Nanobody substitutions against the ribosomal processing cysteine protease Prp

The starting design was a 119-residue nanobody (VHH) directed at the ribosomal processing cysteine protease Prp from Eubacteriales. It had no settled way of sitting on the target, so none of its initial contacts could be relied on. All structures and binding effects described here came from computation, and none was measured.

Target sequence, possibly a single domain of the protein: MEQKSRQAVWRVYRSISMLSIQIEWSKEKFELNVVGHAGYAEHGKDIVCAAVSVIVGMLANEIENHEEMYPGQQVEVKSGLAMIHTAYRSKLRANIVFGMVVDALLALEEQYPEYIKILISKTMGVWG

Starting nanobody sequence: QVQLQESGGGLVQSGGSLRLSCAASRNNIILVAMGWYRQAPGNQRELVASIRLSGATKYVDSVKGRFTISRDIAENTVYLQMNSLNPEDTAVYYCKGTYRRLGESYDYWGKGTQVTVSS

Computed backbone of the complex, before any changes:
């Protein structure tokens, strides 16, 4: 009885400790928002957070190294929050770059579904 | 809520070509993968080709070099260029799209389009 009660409490705490990833991708823009921490392991040992950080970092580097291709880019990366918002001049480049980033994040979500939740949309408009 | 509509099927002579198209309508989501499956009478539905957001593709061995899949991500549209068709390619071709939300995957299928290759 006590063992199952502790497991239930622990599962509740675990379910609220996750990375929330929101992606919007339209003809005009790409927006990536990563909020929270995976809670897979202790800080410094959390391979899920580390993997997401590498993927986000690769995108941030691409945008910073090719600013002419990403008008209006806004990049902010810090503990518990990553925001990368940009327009893009090349559809071909965007498909390759953003497609690789999103595919990698989806693969991580598939492998660690309790720690990563992803929402992808084309438009964030209000629907009646 | 996602509806997929195939077009471009029909009757073609052996050695000919067809181009299939499939578009998602009335949606505000990005399909993370799209692809084509086919089913001939008496057979199970099999993967023909698929394409992911990254542009990574897969083909069944029997169509490699003859078929090419491509997509327009922002339009939720996928295409299949079928060259050097032979009678063994005769089947109903189905479009598939995969949507992911909050760790859940949802597959959507079109109604299918008939491809018939005469000798």
């Amino acid at each position: 009885m006590e063992q199952k009660s502790r497991q239930a409490v622990w599962r509740v705490y675990r379910s609220i400790s996750m990375l929330s990833i929101q992606i919007e991708w339209s003809k005009e823009k790409f927006e990536l928002n990563v909020v929270g921490h995976a809670g897979y392991a202790e800080h410094g040992k959390d391979i899920v957070c580390a993997a997401v950080s590498v993927i986000v970092g690769m995108l941030a580097n691409e945008i910073e190294n090719h600013e002419e291709m990403y008008p209006g880019q806004q990049v902010e990366v810090k503990s518990g929050l990553a925001m990368i918002h940009t327009a893009y001049r090349s559809k071909l480049r965007a498909n390759i770059v953003f497609g690789m980033v999103v595919d990698a994040l989806l693969a991580l979500e598939e492998q660690y579904p309790e720690y990563i939740k992803i929402l992808i949309s084309k438009t964030m408009g209000v629907w009646g | 809520q996602v509806q997929l509509q195939e077009s471009g099927g029909g009757l073609v002579q052996s050695g000919g070509s067809l181009r299939l198209s499939c578009a998602a309508s009335r949606n505000n989501i990005i399909l993370v993968a799209m692809g084509w499956y086919r089913q001939a009478p008496g057979n199970q539905r099999e993967l023909v080709a698929s394409i992911r957001l990254s542009g990574a593709t897969k083909y069944v061995d029997s169509v490699k070099g003859r078929f090419t899949i491509s997509r327009d991500i922002a339009e939720n549209t996928v295409y299949l260029q079928m060259n050097s068709l032979n009678p063994e390619d005769t089947a109903v071709y189905y479009c598939k799209g995969t949507y992911r939300r909050l760790g859940e995957s949802y597959d959507y299928w079109g109604k299918g389009t008939q491809v018939t290759v005469s000798s």

Residues were numbered sequentially along each chain, not by an antibody numbering scheme. In each round, a script made one or two substitutions in the baseline, meaning the best design up to that point. Every substitution was in one of the nanobody's binding loops, CDR1, CDR2 or CDR3.

Round 1. S54Y weakened predicted binding. It replaced a small hydroxyl side chain in CDR2 with a large aromatic one, which offers more surface for packing but also needs more room. The nanobody could not be placed reliably with either residue, so no particular contact accounted for the loss. The starting design remained the baseline.

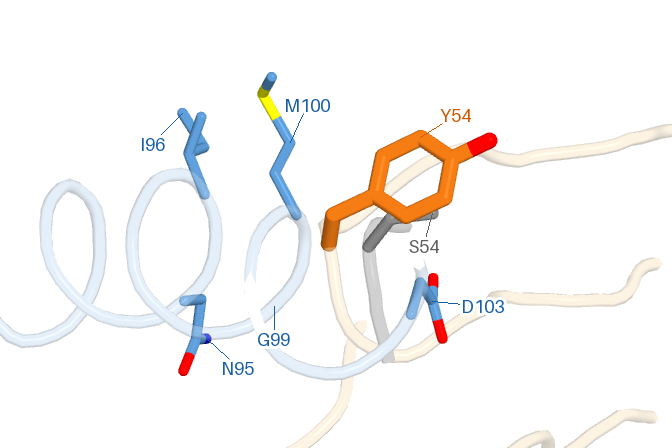
S54Y beside target residues N95, I96, G99, M100 and D103, with the old side chain in gray, the new one in orange and the target's residues in blue. Here and below, any dashes link polar atoms that lie close in one sampled model; the text goes by what most predictions agree on, which may be fewer bonds.

Round 2. With R101Y and G103V together, the computed affinity of the binder for the target fell. The pair removed a positive charge from CDR3 and put a branched side chain in place of a flexible glycine. The binding position was still uncertain, and the effects of the two substitutions could not be separated. Both were dropped.

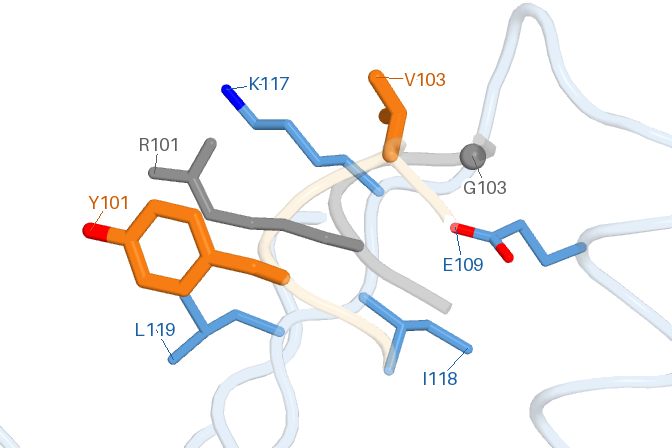
R101Y and G103V with target residues E109, K117, I118 and L119.

Round 3. Benchmarked against the baseline, the G103N variant ranked lower for predicted binding. Asparagine added an amide able to donate and accept hydrogen bonds, but the model gave no dependable placement in which to look for a partner. The glycine stayed in CDR3.

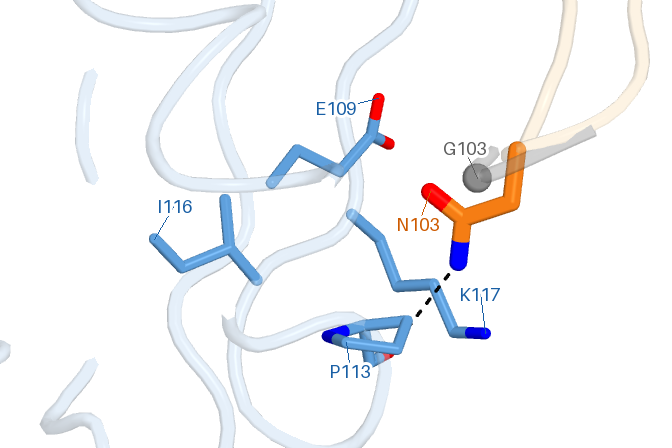
G103N with target residues E109, P113, I116 and K117.

Round 4. The substitution modeled here was G103H, and it appeared to impair binding to the target. Histidine brought a polar ring to the same CDR3 position, and the complex was again unresolved. The loop may have had little tolerance for added bulk there, although no contacts were available to support that inference. The baseline was unchanged.

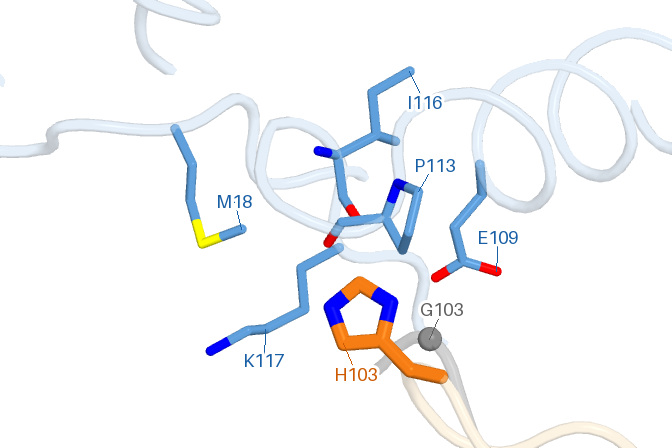
G103H with target residues M18, E109, P113, I116 and K117.

Round 5. The L53D variant's predicted grip on the target was looser than before. A hydrophobic side chain in CDR2 became a short, negatively charged one, which is costly to bury without a compensating partner. Whether that mattered here was unclear, since neither version docked convincingly. The leucine was retained.

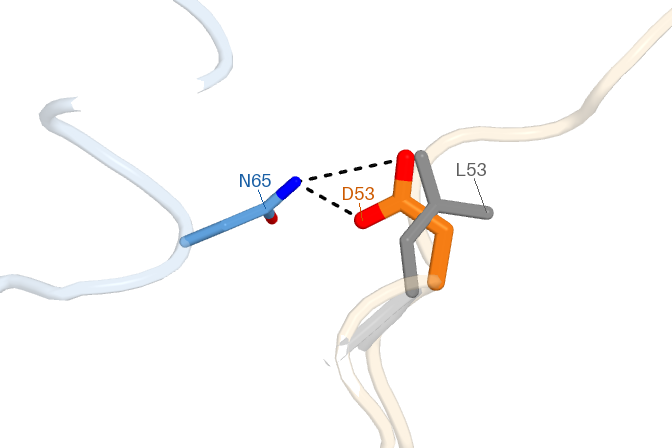
L53D near target residue N65, with the old binder laid onto the new pose.

Round 6. Following G103Y, the binder was expected to bind the target less tightly. Tyrosine was the largest residue yet tried at this CDR3 position, and it too left the nanobody without a defined site. The result fitted a preference for a small residue, though the structure could not confirm one. The substitution was discarded.

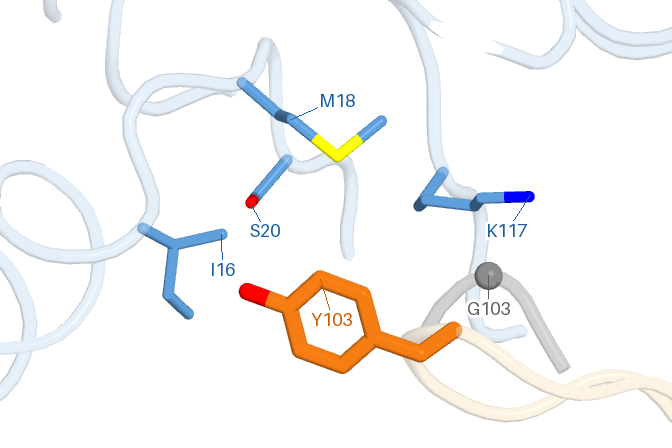
G103Y with target residues I16, M18, S20 and K117, with the old binder laid onto the new pose.

Round 7. R101G weakened binding in the model. It stripped a long, charged side chain from CDR3 and gave the backbone more freedom. No trustworthy contacts were seen before or after, so the cause was unknown, but simply removing the arginine side chain brought no benefit. The starting design was kept.

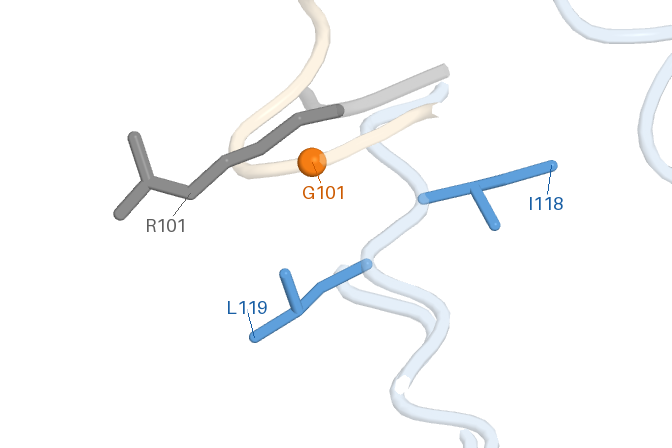
R101G with target residues I118 and L119.

Round 8. With S54N, the predicted affinity fell. This was a modest change in CDR2, from a hydroxyl to a somewhat larger amide, and it kept the position polar and uncharged. The placement remained too uncertain to explain the result. As with tyrosine, the model favored the original serine, which stayed.

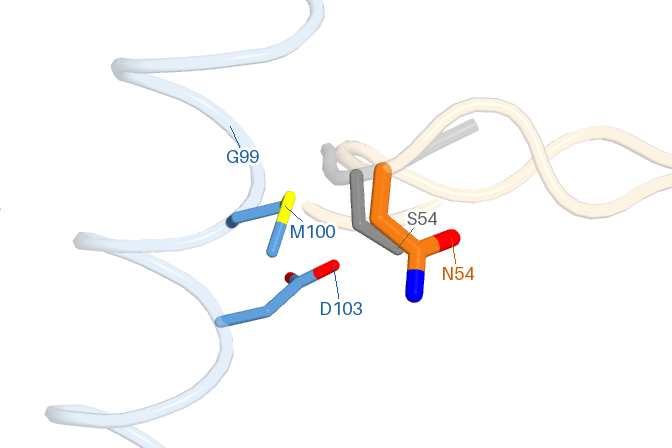
S54N with target residues G99, M100 and D103.

Round 9. Compared with the baseline, the I29G variant ranked higher for predicted binding. The nanobody now took up a recognizable position, in which the backbone of G29 in CDR1 made a hydrogen bond to the target's loop residue K122. Glycine has no side chain to contribute, so the gain plausibly came from removing the bulky isoleucine or from letting CDR1 bend into a shape that presented its backbone to the target. The I29G design became the baseline.

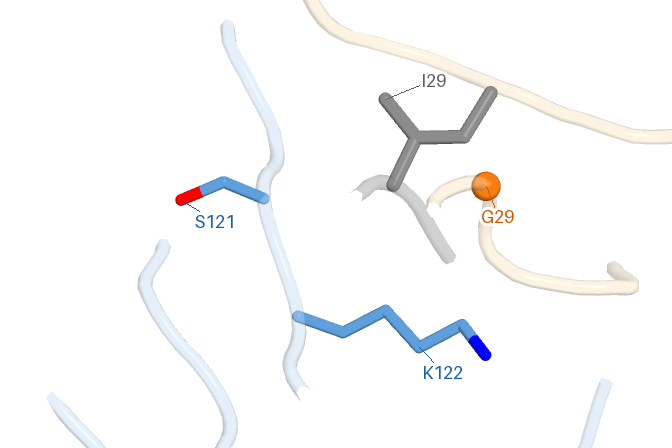
I29G with target residues S121 and K122.

Round 10. R101L and G103S were modeled together, and they appeared to enhance binding to the target. Both lay in CDR3, near a target strand. The leucine only grazed the target's I120, as the arginine had, while the serine brushed the target's I118 and L119, as the glycine had, and also K117. There were changes in CDR1 as well: the binder's R26 gained a hydrogen bond to the backbone of target G128, and its I30 left target I120 to pack against V126. A leucine might suit this largely hydrophobic stretch better than a charged arginine, but such light contacts explained little, and neither substitution could be credited alone. Both were carried forward with I29G.

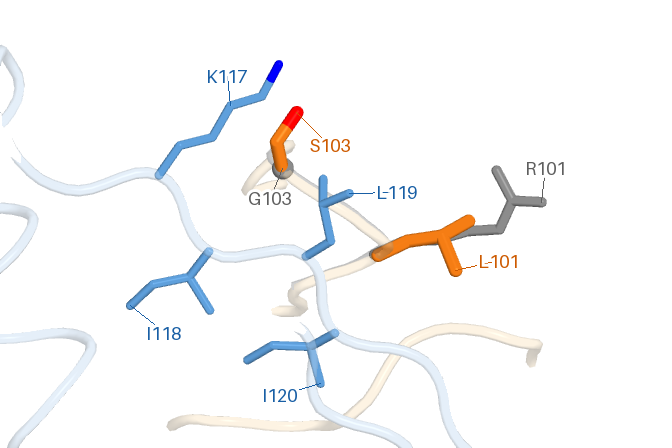
R101L and G103S with target residues K117, I118, L119 and I120.

Round 11. The L102H variant's grip on the target was computed to be looser than before. In CDR3, L102 had made a backbone-to-backbone hydrogen bond with the target's I120, and histidine preserved it. The losses came in CDR1, where N27 gave up its backbone hydrogen bond to target K122, and L31 lost both its backbone pairing with target W127 and its packing on G128. The binder's I30 returned to target I120. A polar ring beside the hydrophobic strand may have altered how the whole nanobody was seated, even with the local backbone bond intact. L102 was kept.

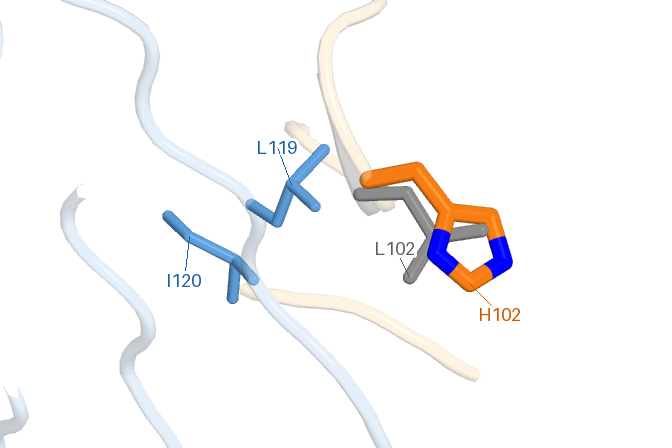
L102H with target residues L119 and I120.

Round 12. Following L31F and S54W, the binder was predicted to bind the target about as tightly as the baseline, although its pose shifted. In CDR1, L31 had paired with the backbone of target W127 and packed against W127 and G128, whereas F31 had no lasting contact with the target. In CDR2, S54 had rested on the target's helical residues G99, M100 and D103, hydrogen bonding to D103 through both backbone and side chain. W54 kept the packing on M100 and D103 and a hydrogen bond to D103, but lost the backbone bond and the G99 contact. Elsewhere, the binder's N28 gained hydrogen bonds to the backbones of target K122 and T123, and I30 moved from target V126 to I120, while R26 and N27 lost their bonds to target G128 and K122. Gains and losses seemed to offset each other, and the pair was not adopted.

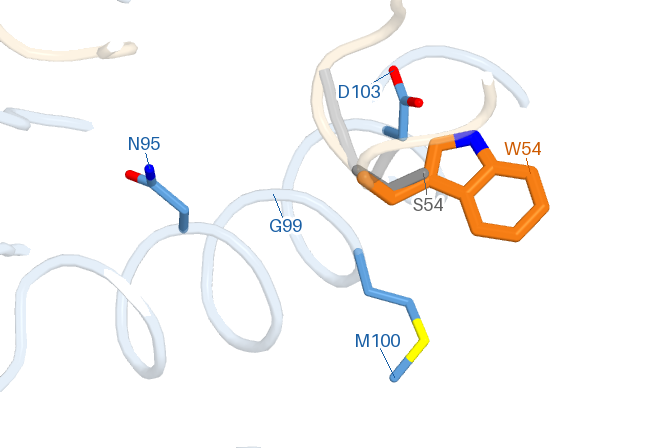
S54W with target residues N95, G99, M100 and D103.

Round 13. R26S weakened predicted binding. The long arginine in CDR1 had reached the backbone of the target's last residue, G128, and the much shorter serine found no consistent partner. The binder's N27 and L31 also lost their backbone hydrogen bonds to target K122 and W127, and its Y99 came away from G128. New packing of binder I30 on target I120, and of binder N76 on target W127, evidently did not compensate. In this pose the arginine probably helped to hold the target's tail against CDR1, and it was retained.

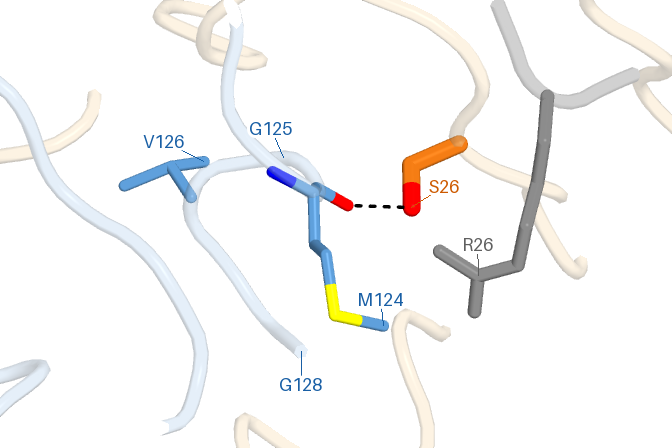
R26S with target residues M124, G125, V126 and G128.

Round 14. With L31F alone, the computed affinity rose. As in round 12, the pose shifted, and the phenylalanine kept no regular contact with the target, giving up the leucine's hold on W127 and G128. The binder's R26 lost its bond to target G128, and I30 stopped packing on target W25 and V126. In exchange, the binder's N28 paired with the backbone of target K122 and hydrogen bonded to both the backbone and the side chain of T123. The benefit therefore seemed indirect, with the larger ring favoring an arrangement of CDR1 that brought N28 onto the target loop. The comparison also suggested that S54W had cancelled this gain in round 12. L31F joined I29G, R101L and G103S in the baseline.

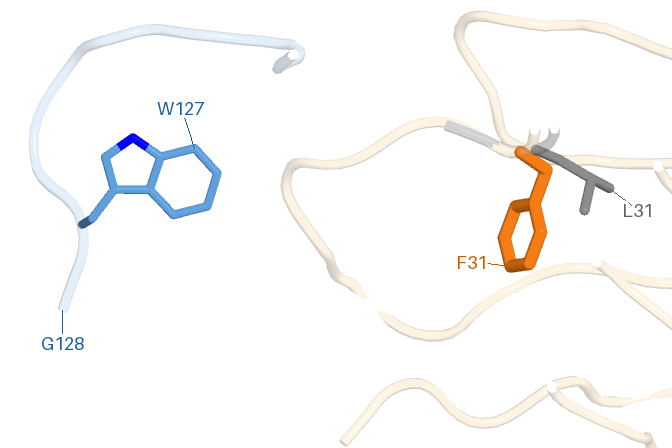
L31F with target residues W127 and G128.

Round 15. Set against the baseline, the N28W variant ranked far lower for predicted binding. N28 had tied CDR1 to the target through its hydrogen bonds with K122 and T123 and its packing against W127. With tryptophan there, the nanobody no longer had a reliable position on the target. The bulky indole probably could neither fit where the compact amide had sat nor reproduce its hydrogen bonding. The asparagine stayed.

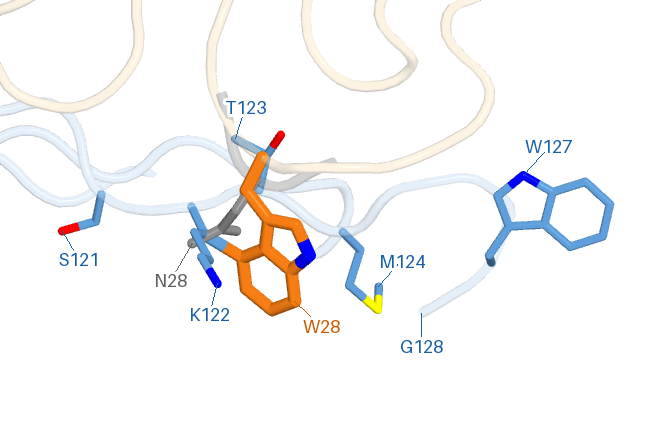
N28W with target residues S121, K122, T123, M124, W127 and G128.

Round 16. The change modeled in this case was L101Q, and it appeared to impair binding severely. In the shifted pose, L101 of CDR3 had packed against the target's S121 and W127. Glutamine, of similar size but polar, lost both contacts and made only glancing contact with target I120. The binder's N28 also lost its hydrogen bonds to target K122 and T123. Since L101 and N28 had both leaned on target W127, the leucine's nonpolar packing may have steadied the segment that CDR1 recognized. L101 was retained.

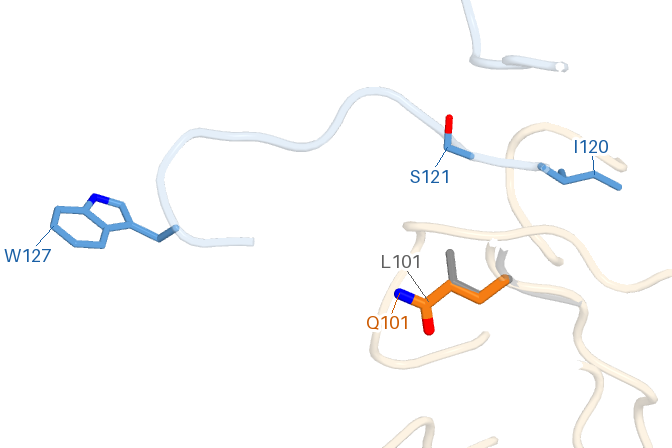
L101Q with target residues I120, S121 and W127.

Round 17. The S54D variant's modeled grip on the target was much looser than before. S54 in CDR2 had packed against the target's D103, and with aspartate in its place the nanobody lost its defined pose. Repulsion between two neighboring carboxylates was a likely contributor. Charge could not be the whole story at this position, because the neutral tyrosine, asparagine and tryptophan had also brought no apparent advantage over the smaller serine. The substitution was rejected.

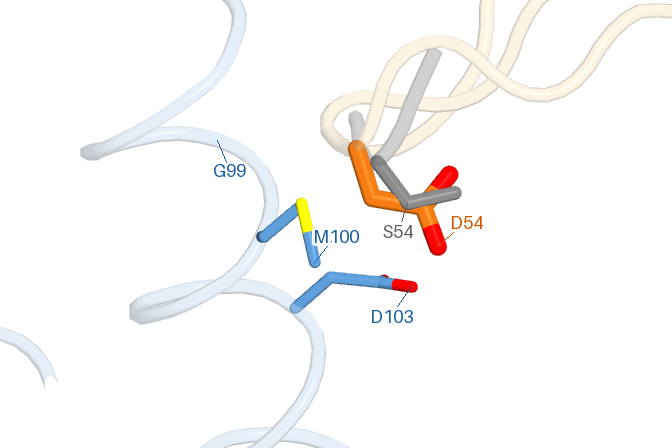
S54D with target residues G99, M100 and D103, with the variant laid onto the earlier design's pose.

The best design overall was the one from round 14, carrying I29G, L31F, R101L and G103S. It ranked far above the starting design for predicted binding, and its interface was modeled with moderate confidence.

Final nanobody sequence: QVQLQESGGGLVQSGGSLRLSCAASRNNGIFVAMGWYRQAPGNQRELVASIRLSGATKYVDSVKGRFTISRDIAENTVYLQMNSLNPEDTAVYYCKGTYRLLSESYDYWGKGTQVTVSS

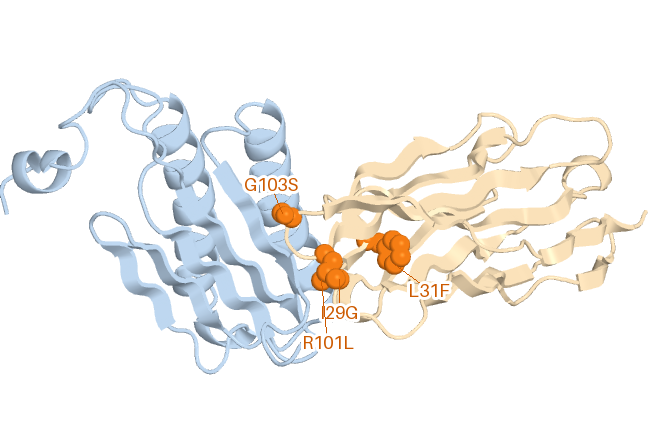
The whole final complex, with the target in pale blue, the binder in pale orange and the side chains that differ from the start as orange spheres.

The predictions favored a binder that engaged the target's I118 to S121 strand, the loop after it and the neighboring helix. Along the strand, the binder's L102 paired with the backbone of I120 and packed on L119, while its I30 covered I120. The binder's R100 also packed on target I120, bonded to the backbone of I118 and formed a salt bridge with E109. On the helix, the binder's R52 made a salt bridge with D103, its L53 packed on G99, V102 and D103, its S54 lay against D103, and its V32 met L106. The framework contributed too, with I73 on target W25 and N95, the A74 backbone bonded to target K122, and E75 in a salt bridge with target K27. Many of these positions were never varied, so their importance rested on the modeled contacts alone.

Among the binder positions that were varied, the predictions most strongly favored a compact amide at 28 for the target's K122 and T123, a nonpolar leucine at 101 for S121 and W127, and a small, neutral serine at 54 beside D103. They also favored leucine at 53 and 102 and arginine at 26, though these were tested in earlier designs. Glycine at 29 and phenylalanine at 31 seemed to help by shaping CDR1, and a small residue appeared preferable at 103. The changes they disfavored were bulk at 28, 54 or 103, polar replacements for the leucines at 101 and 102, and negative charge at 53 or 54, facing the target's acidic D103.